The target is a cytochrome c domain-containing protein from Zetaproteobacteria.

Target sequence: MKKMMQLGLVISTVLMGATVTYANDAAEGIDAAKLFKKKCAMCHAIDKNKTGPAVKGMNSDSEALRSAITNGQNRMPKFGEKFSAEEIDALVLYIQAQK

Starting binder sequence: MIDFLIRIVRENLAVTDPDQIEGYAEDLVDMVVQGLNRSMSARIKRRYIRRIIRALSEAPSDAEKVRLARRILTEFRNAVLNQ

The predicted pose of the binder on its target:
């Protein structure tokens, strides 16, 4: 009884921590540079405008970036059904790190 | 639509990495579907994606890559519109 309750609490804590850590670990375990090269660099360069704006010229707000990648905007395709939440978060962090 | 997609193709003709070419082909096809506010089966999308990959990987010149990409994307747009 006590051991099962402690195990259940540890599982719940690990799941909550794993959810946050899973998102962060998955983002840290995801090669965001490679993902950007494969799916974003067609339109976005780091330092210059292409068909899309340079990364250094983007709005760096986390929610703005997450929404643009998830939902698309104008002629930018949406990636919400193609990328996991963890992959999108990894791209947001990658974009912010290039600023 | 097609002219915008071909501008993207022209801006990326130097790319030779197979993973990048695959990603570009997938995104070009999805941009057609999204731009028309339509859907298309994954099976049909994969068929056109493979044709674009072949064109961008195997065509003998940049001009042929552009010509083939334009033809393939135009055919796909028409397929989406006529389904």
């Amino acid at each position: 009884m006590k051991k099962m309750m402690q195990l259940g609490l540890v599982i719940s804590t690990v799941l909550m921590g794993a959810t946050v850590t899973y998102a962060n670990d998955a983002a840290e375990g995801i090669d965001a540079a490679k993902l950007f090269k494969k799916k974003c660099a067609m339109c976005h360069a780091i330092d210059k405008n292409k068909t899309g704006p340079a990364v250094k010229g983007m709005n760096s707000d986390s929610e703005a970036l997450r929404s643009a990648i998830t939902n698309g905007q104008n002629r930018m395709p949406k990636f919400g059904e193609k990328f996991s939440a963890e992959e999108i978060d990894a791209l947001v962090l990658y974009i912010q790190a290039q600023k | 639509m097609i002219d915008f997609l071909i501008r993207i193709v022209r801006e990326n003709l130097a790319v030779t990495d197979p993973d990048q070419i695959e990603g570009y082909a997938e995104d070009l096809v999805d941009m057609v579907v999204q731009g028309l506010n339509r859907s298309m089966s994954a099976r049909i999308k994969r068929r056109y994606i493979r044709r674009i990959i072949r064109a961008l990987s195997e065509a003998p010149s940049d001009a042929e890559k552009v010509r083939l990409a334009r033809r393939i994307l135009t055919e796909f747009r028409n397929a989406v519109l006529n389904q």

All structures and binding outcomes here are computational predictions, and none has been measured in the lab.

Does p.Ser39Pro do anything to predicted binding? Not really, it's neutral. Position 39 sits in a binder loop, where neither serine nor the more rigid proline keeps steady contact with the target. The starting design remains our baseline, the best so far.

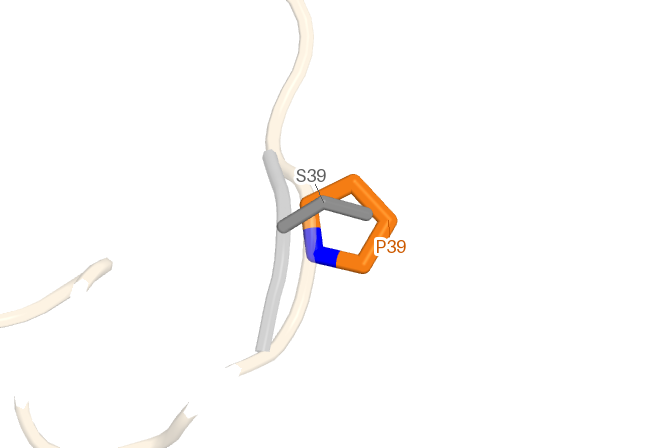
The binder's p.Ser39Pro, with the old side chain gray and the new one orange; target residues, blue in these close-ups, are too distant to appear. These views use one predicted model apiece and draw its polar contacts as dashes; the description keeps to bonds found in a majority of the models.

Is the p.Arg10Met variant predicted to bind more tightly than the baseline? No, binding is essentially unchanged. The mutation removes a positive charge from the binder's first helix, but neither side chain engages the target. Arg10 stays.

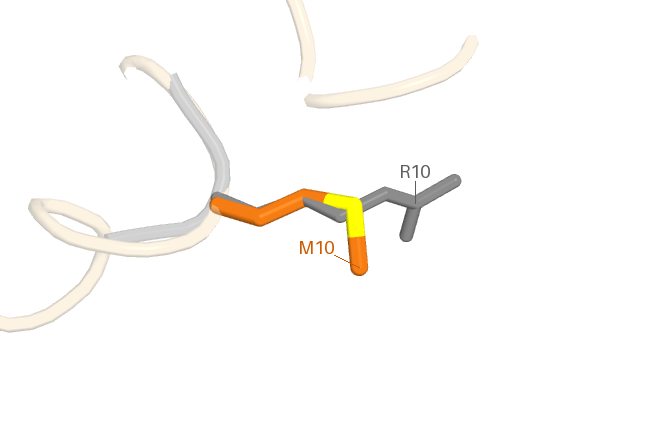
The binder's p.Arg10Met, with no target residue near enough to draw.

How do p.Phe4Gln, p.Arg7Asn and p.Asp19Gln together affect modelled binding? It suffers badly, and the baseline stands. In the first helix, Phe4 rests against the target's Thr51 and Arg75, while glutamine keeps only Arg75. Position 7 loses its faint contact with the target's Lys50 and Thr51, and position 19, in the second helix, still just grazes Lys34 and Lys38. Losing the aromatic ring is a plausible cause, though this round can't separate the mutations.

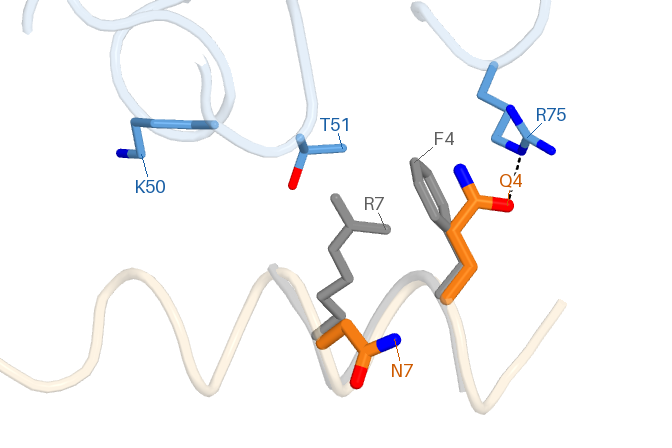
The binder's p.Phe4Gln and p.Arg7Asn beside target Lys50, Thr51 and Arg75.

Do p.Phe4Arg, p.Glu11Pro and p.Leu28Ile change predicted binding? Yes, they weaken it greatly, and all are dropped. Arg4 gives up the target's Thr51 and brings a positive charge close to its Arg75. Pro11 loses glutamate's hydrogen bond to the Thr51 backbone and may distort the first helix, whose Ile8 no longer touches the target's Cys43. In the second helix, Ile28 meets the target's Met42 as leucine did.

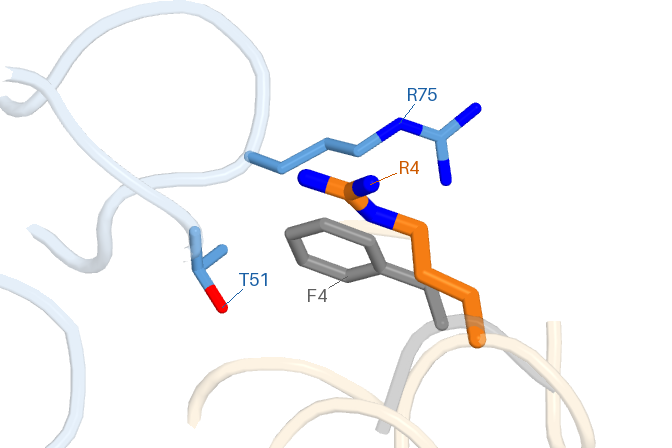
The binder's p.Phe4Arg beside target Thr51 and Arg75.

Should p.Tyr24Met bind more tightly than the baseline? Yes, the model predicts tighter binding. Both residues lie against the target's Met42 from the second helix, and the binder's Asp27 now reaches Met42 too. A slim, flexible methionine may fit this hydrophobic spot better than a rigid ring. The Met24 design becomes the baseline.

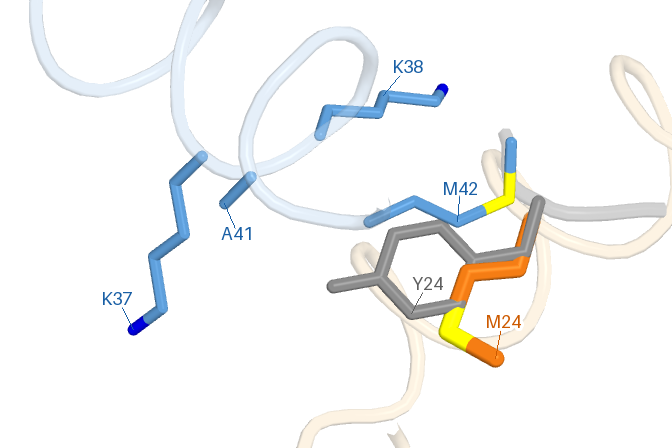
The binder's p.Tyr24Met with target Lys37, Lys38, Ala41 and Met42.

What effect does p.Asp19Met have on computed binding? A neutral one, so Asp19 stays. Methionine settles against the target's Lys34 and Lys38, which aspartate only brushes, but the binder's Glu22 loses its salt bridge to Lys38. The gain and loss may cancel.

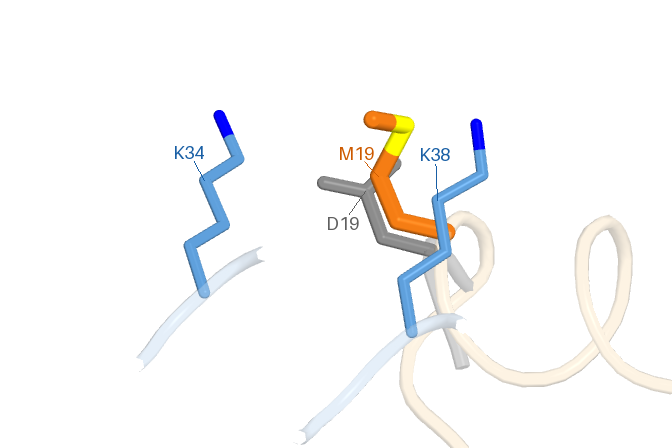
The binder's p.Asp19Met beside target Lys34 and Lys38.

Do p.Glu22Met, p.Asp30Gly and p.Gln34Glu make a difference to predicted binding? Yes, they weaken it sharply, and the baseline holds. All lie in the second helix. Glu22 and Asp30 give up salt bridges to the target's Lys38 and Lys82, respectively. Gln34 leans on the target's Pro77 and hydrogen-bonds to the Lys78 backbone, whereas Glu34 only skims Lys82. The binder also shifts position, and its Gln20 loses a hydrogen bond to the target's Lys37 backbone. With so much changing, no single mutation can take the blame.

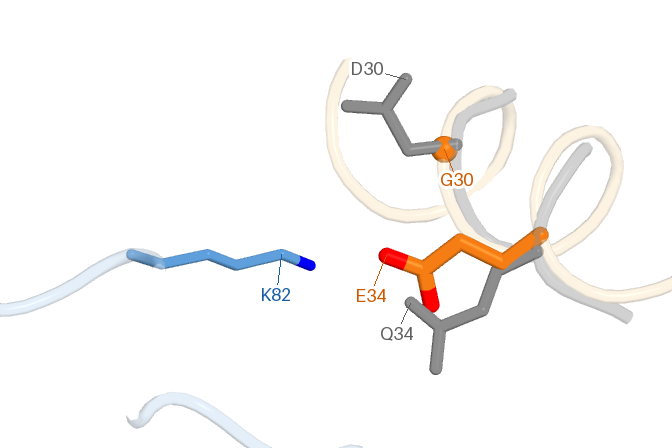
The binder's p.Gln34Glu and p.Asp30Gly near target Lys82, with the old binder overlaid on the new pose.

Is p.Asp19Lys expected to bind more tightly than the baseline? No, predicted binding is weaker, and the mutation is discarded. Aspartate lightly touches the target's Lys34 and Lys38, and lysine only Lys38. Since uncharged methionine is tolerated here, the likely trouble is adding a positive charge beside target lysines.

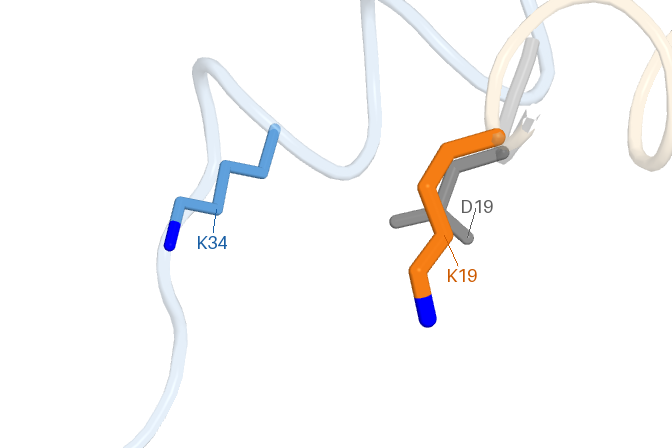
The binder's p.Asp19Lys beside target Lys34.

How does modelled binding respond to p.Arg7Glu, p.Glu26Lys and p.Asp27Pro? Very unfavourably, so none is kept. Glu7 gains contact with the target's Thr51, but in the second helix, Glu26 and Asp27 both lose salt bridges to its Lys39. Lys26 now confronts that lysine with a like charge, and Pro27, a poor fit for a helix, keeps only the target's Met42. Elsewhere, the binder's Glu11 loses a hydrogen bond to Thr51, and its Asp17 and Glu22 lose salt bridges to Lys37 and Lys38. Disrupting this charge pairing probably outweighs the new contact.

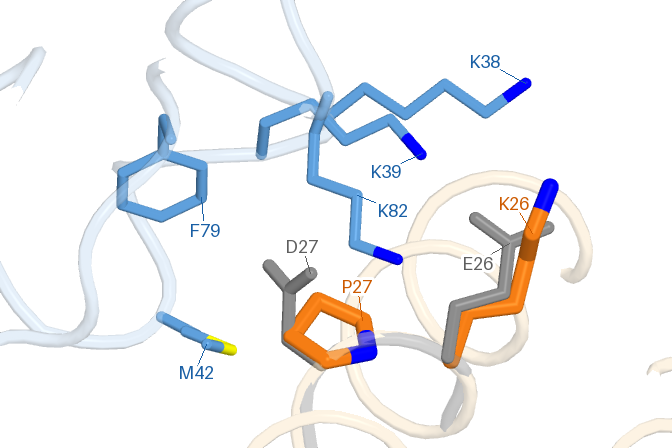
The binder's p.Asp27Pro and p.Glu26Lys with target Lys38, Lys39, Met42, Phe79 and Lys82.

Do p.Ile8Val, p.Glu11Arg and p.Lys45Gln do anything to predicted binding? Yes, they strengthen it greatly, and all three join Met24 in the new baseline. The smaller Val8 keeps isoleucine's contacts with the target's Met42 and Thr51 but not Cys43. Arg11 still hydrogen-bonds to Thr51, though no longer to its backbone. Position 45, in the third helix, has no lasting target contact either way. The binder's Asp27 also parts from Met42, and its Asp30 from the target's Lys82. These contacts don't explain the improvement, and we can't credit any one mutation.

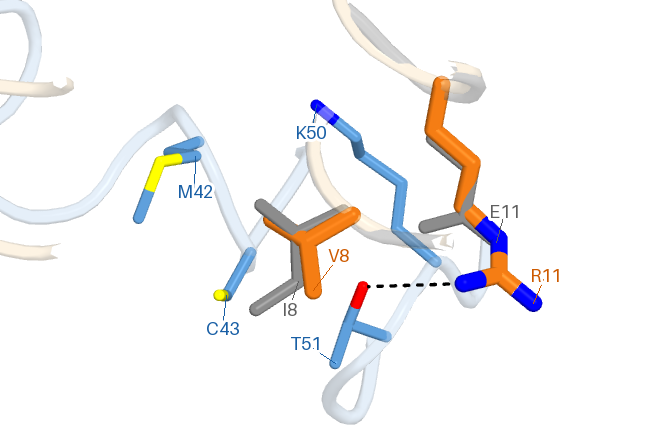
The binder's p.Ile8Val and p.Glu11Arg with target Met42, Cys43, Lys50 and Thr51.

Is p.Phe4Ala predicted to bind more tightly than this baseline? No, binding is much weaker, and Phe4 stays. Alanine is too short to reach the target's Thr51 or Arg75, and a restored salt bridge from the binder's Asp30 to Lys82 doesn't compensate. This mutation comes alone, making it good evidence that the ring's broad packing surface matters.

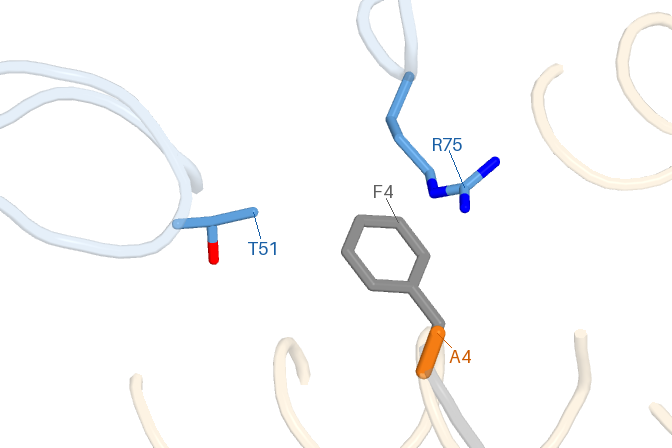
The binder's p.Phe4Ala beside target Thr51 and Arg75.

What is the computed effect of p.Arg11Gln on binding? It's neutral, so the baseline keeps Arg11. In place of arginine's hydrogen bond to the target's Thr51, glutamine bonds to that residue's backbone and rests against Lys50. The binder's Val8 also picks up the target's Cys43. A positive charge seems unnecessary here, with another long polar side chain serving about as well.

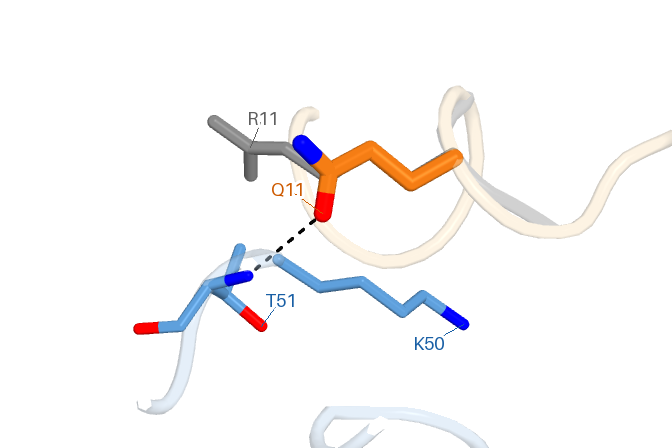
The binder's p.Arg11Gln beside target Lys50 and Thr51.

Do p.Gly23Tyr, p.Asp27Gln and p.Met31Glu alter predicted binding? Yes, they weaken it severely and are set aside. The model can't place this variant reliably, so only the old contacts in the second helix can guide us. Gly23 sits near the target's Lys38 and Lys39, where tyrosine may be too bulky. Glutamine lacks the charge Asp27 uses to pair with Lys39, and glutamate puts a charge where Met31 covers the target's nonpolar Pro77. Any of these could contribute.

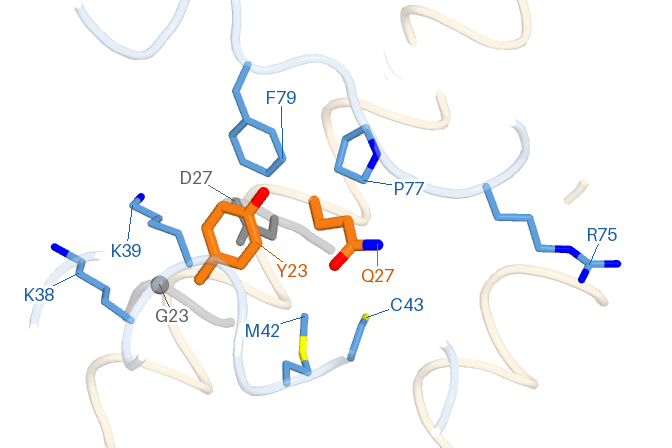
The binder's p.Gly23Tyr and p.Asp27Gln with target residues including Lys38, Lys39, Met42 and Pro77.

Should p.Gln34Leu bind more tightly than the baseline? No, predicted binding is far weaker, so Gln34 remains. Glutamine nestles against the target's Pro77 and Lys78 and hydrogen-bonds to the Lys78 backbone. Leucine can't make that bond and moves to Arg75. New contacts from the binder's Asp19, Asp27 and Asp30 to the target's Lys34, Phe79 and Lys82, respectively, don't rescue it. The earlier glutamate loses the same bond, which suggests that glutamine's amide is what suits this spot.

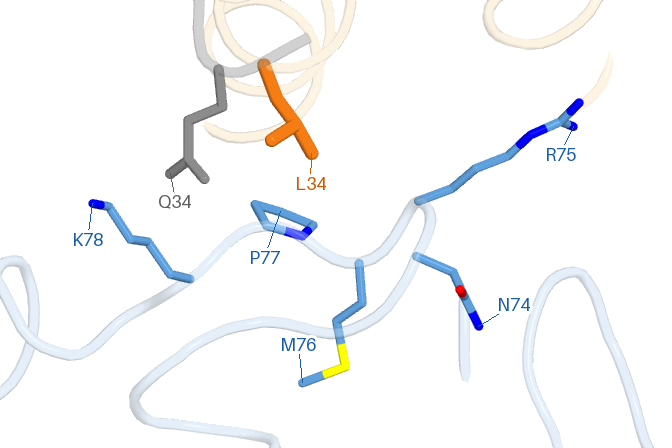
The binder's p.Gln34Leu beside the target stretch from Asn74 to Lys78.

What do p.Phe4Ile, p.Arg7Met and p.Glu22Asn do to modelled binding? It suffers heavily, and the baseline is unchanged. Ile4 keeps the target's Arg75 but misses Thr51, like every replacement tried here. Met7 removes a positive charge near Arg75 without making a contact of its own, and Asn22 loses the salt bridge to the target's Lys38. The binder's Val8 gains Cys43, while its Arg11 lets go of Thr51. Hydrophobicity alone may not be enough at position 4, although the other mutations cloud that reading.

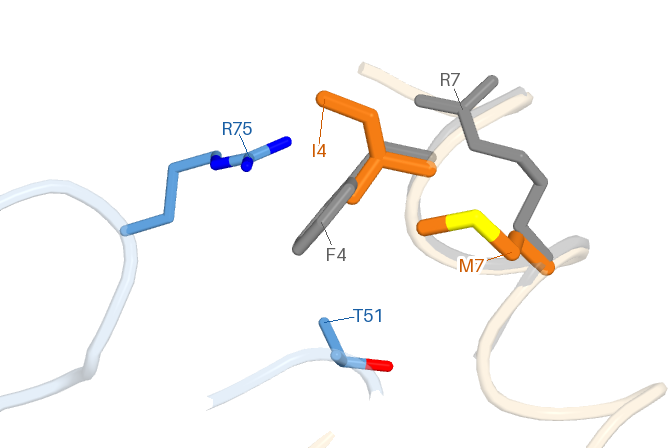
The binder's p.Phe4Ile and p.Arg7Met beside target Thr51 and Arg75.

Do p.Arg7Lys, p.Glu22Asp and p.Glu26Phe have any effect on predicted binding? Yes, they weaken it, and none is carried forward. Lys7 no longer sits close to the target's Arg75. Asp22 keeps its charge but loses the salt bridge to the target's Lys38, perhaps because it is shorter. Phe26 trades a salt bridge with Lys39 for a glancing touch. The binder's Asp19 and Asp30 pair with Lys38 and Lys82 instead, apparently without making up the difference.

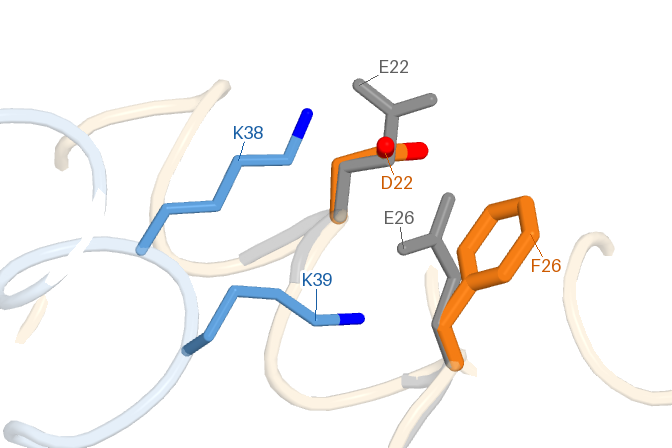
The binder's p.Glu26Phe and p.Glu22Asp beside target Lys38 and Lys39.

The best design overall carries p.Ile8Val, p.Glu11Arg, p.Tyr24Met and p.Lys45Gln. It is predicted to bind far better than the starting design, and its interface is modelled with confidence.

Final binder sequence: MIDFLIRVVRRNLAVTDPDQIEGMAEDLVDMVVQGLNRSMSARIQRRYIRRIIRALSEAPSDAEKVRLARRILTEFRNAVLNQ

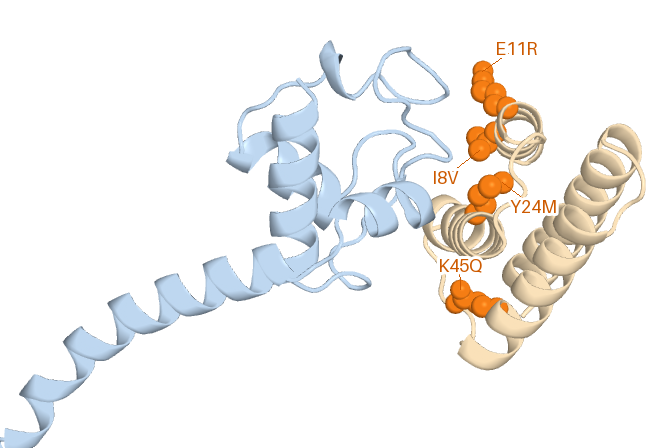
The whole final complex, with the target pale blue, the binder pale orange and the side chains that differ from the start as orange spheres.

So what does this target want from a binder? The predictions favor hydrophobic cover for its Met42, supplied by the binder's Val8, Met24 and Leu28, with methionine preferred to tyrosine at 24. The binder's Asn12 adds hydrogen bonds to the Met42 backbone and Lys50, though it goes untested. Single mutations give the clearest support to Phe4, whose ring spans the target's Thr51 and Arg75, and Gln34, whose amide meets the Lys78 backbone. Nearby, the binder's Met31 covers Pro77. At position 11, arginine and glutamine do about equally well against the target's Thr51.

The predictions also favor acidic side chains facing the target's lysines: Asp17 for Lys37, Glu22 for Lys38, and Glu26 and Asp27 for Lys39, although the evidence comes from contacts and combined mutations. They argue against shrinking Phe4, replacing Gln34 with leucine or putting a positive charge at 19, and less directly against lysine at 26, bulk at 23 or proline in the contacting helices. Binder positions 10 and 39, away from the interface, tolerate the changes tried but offer no predicted gain.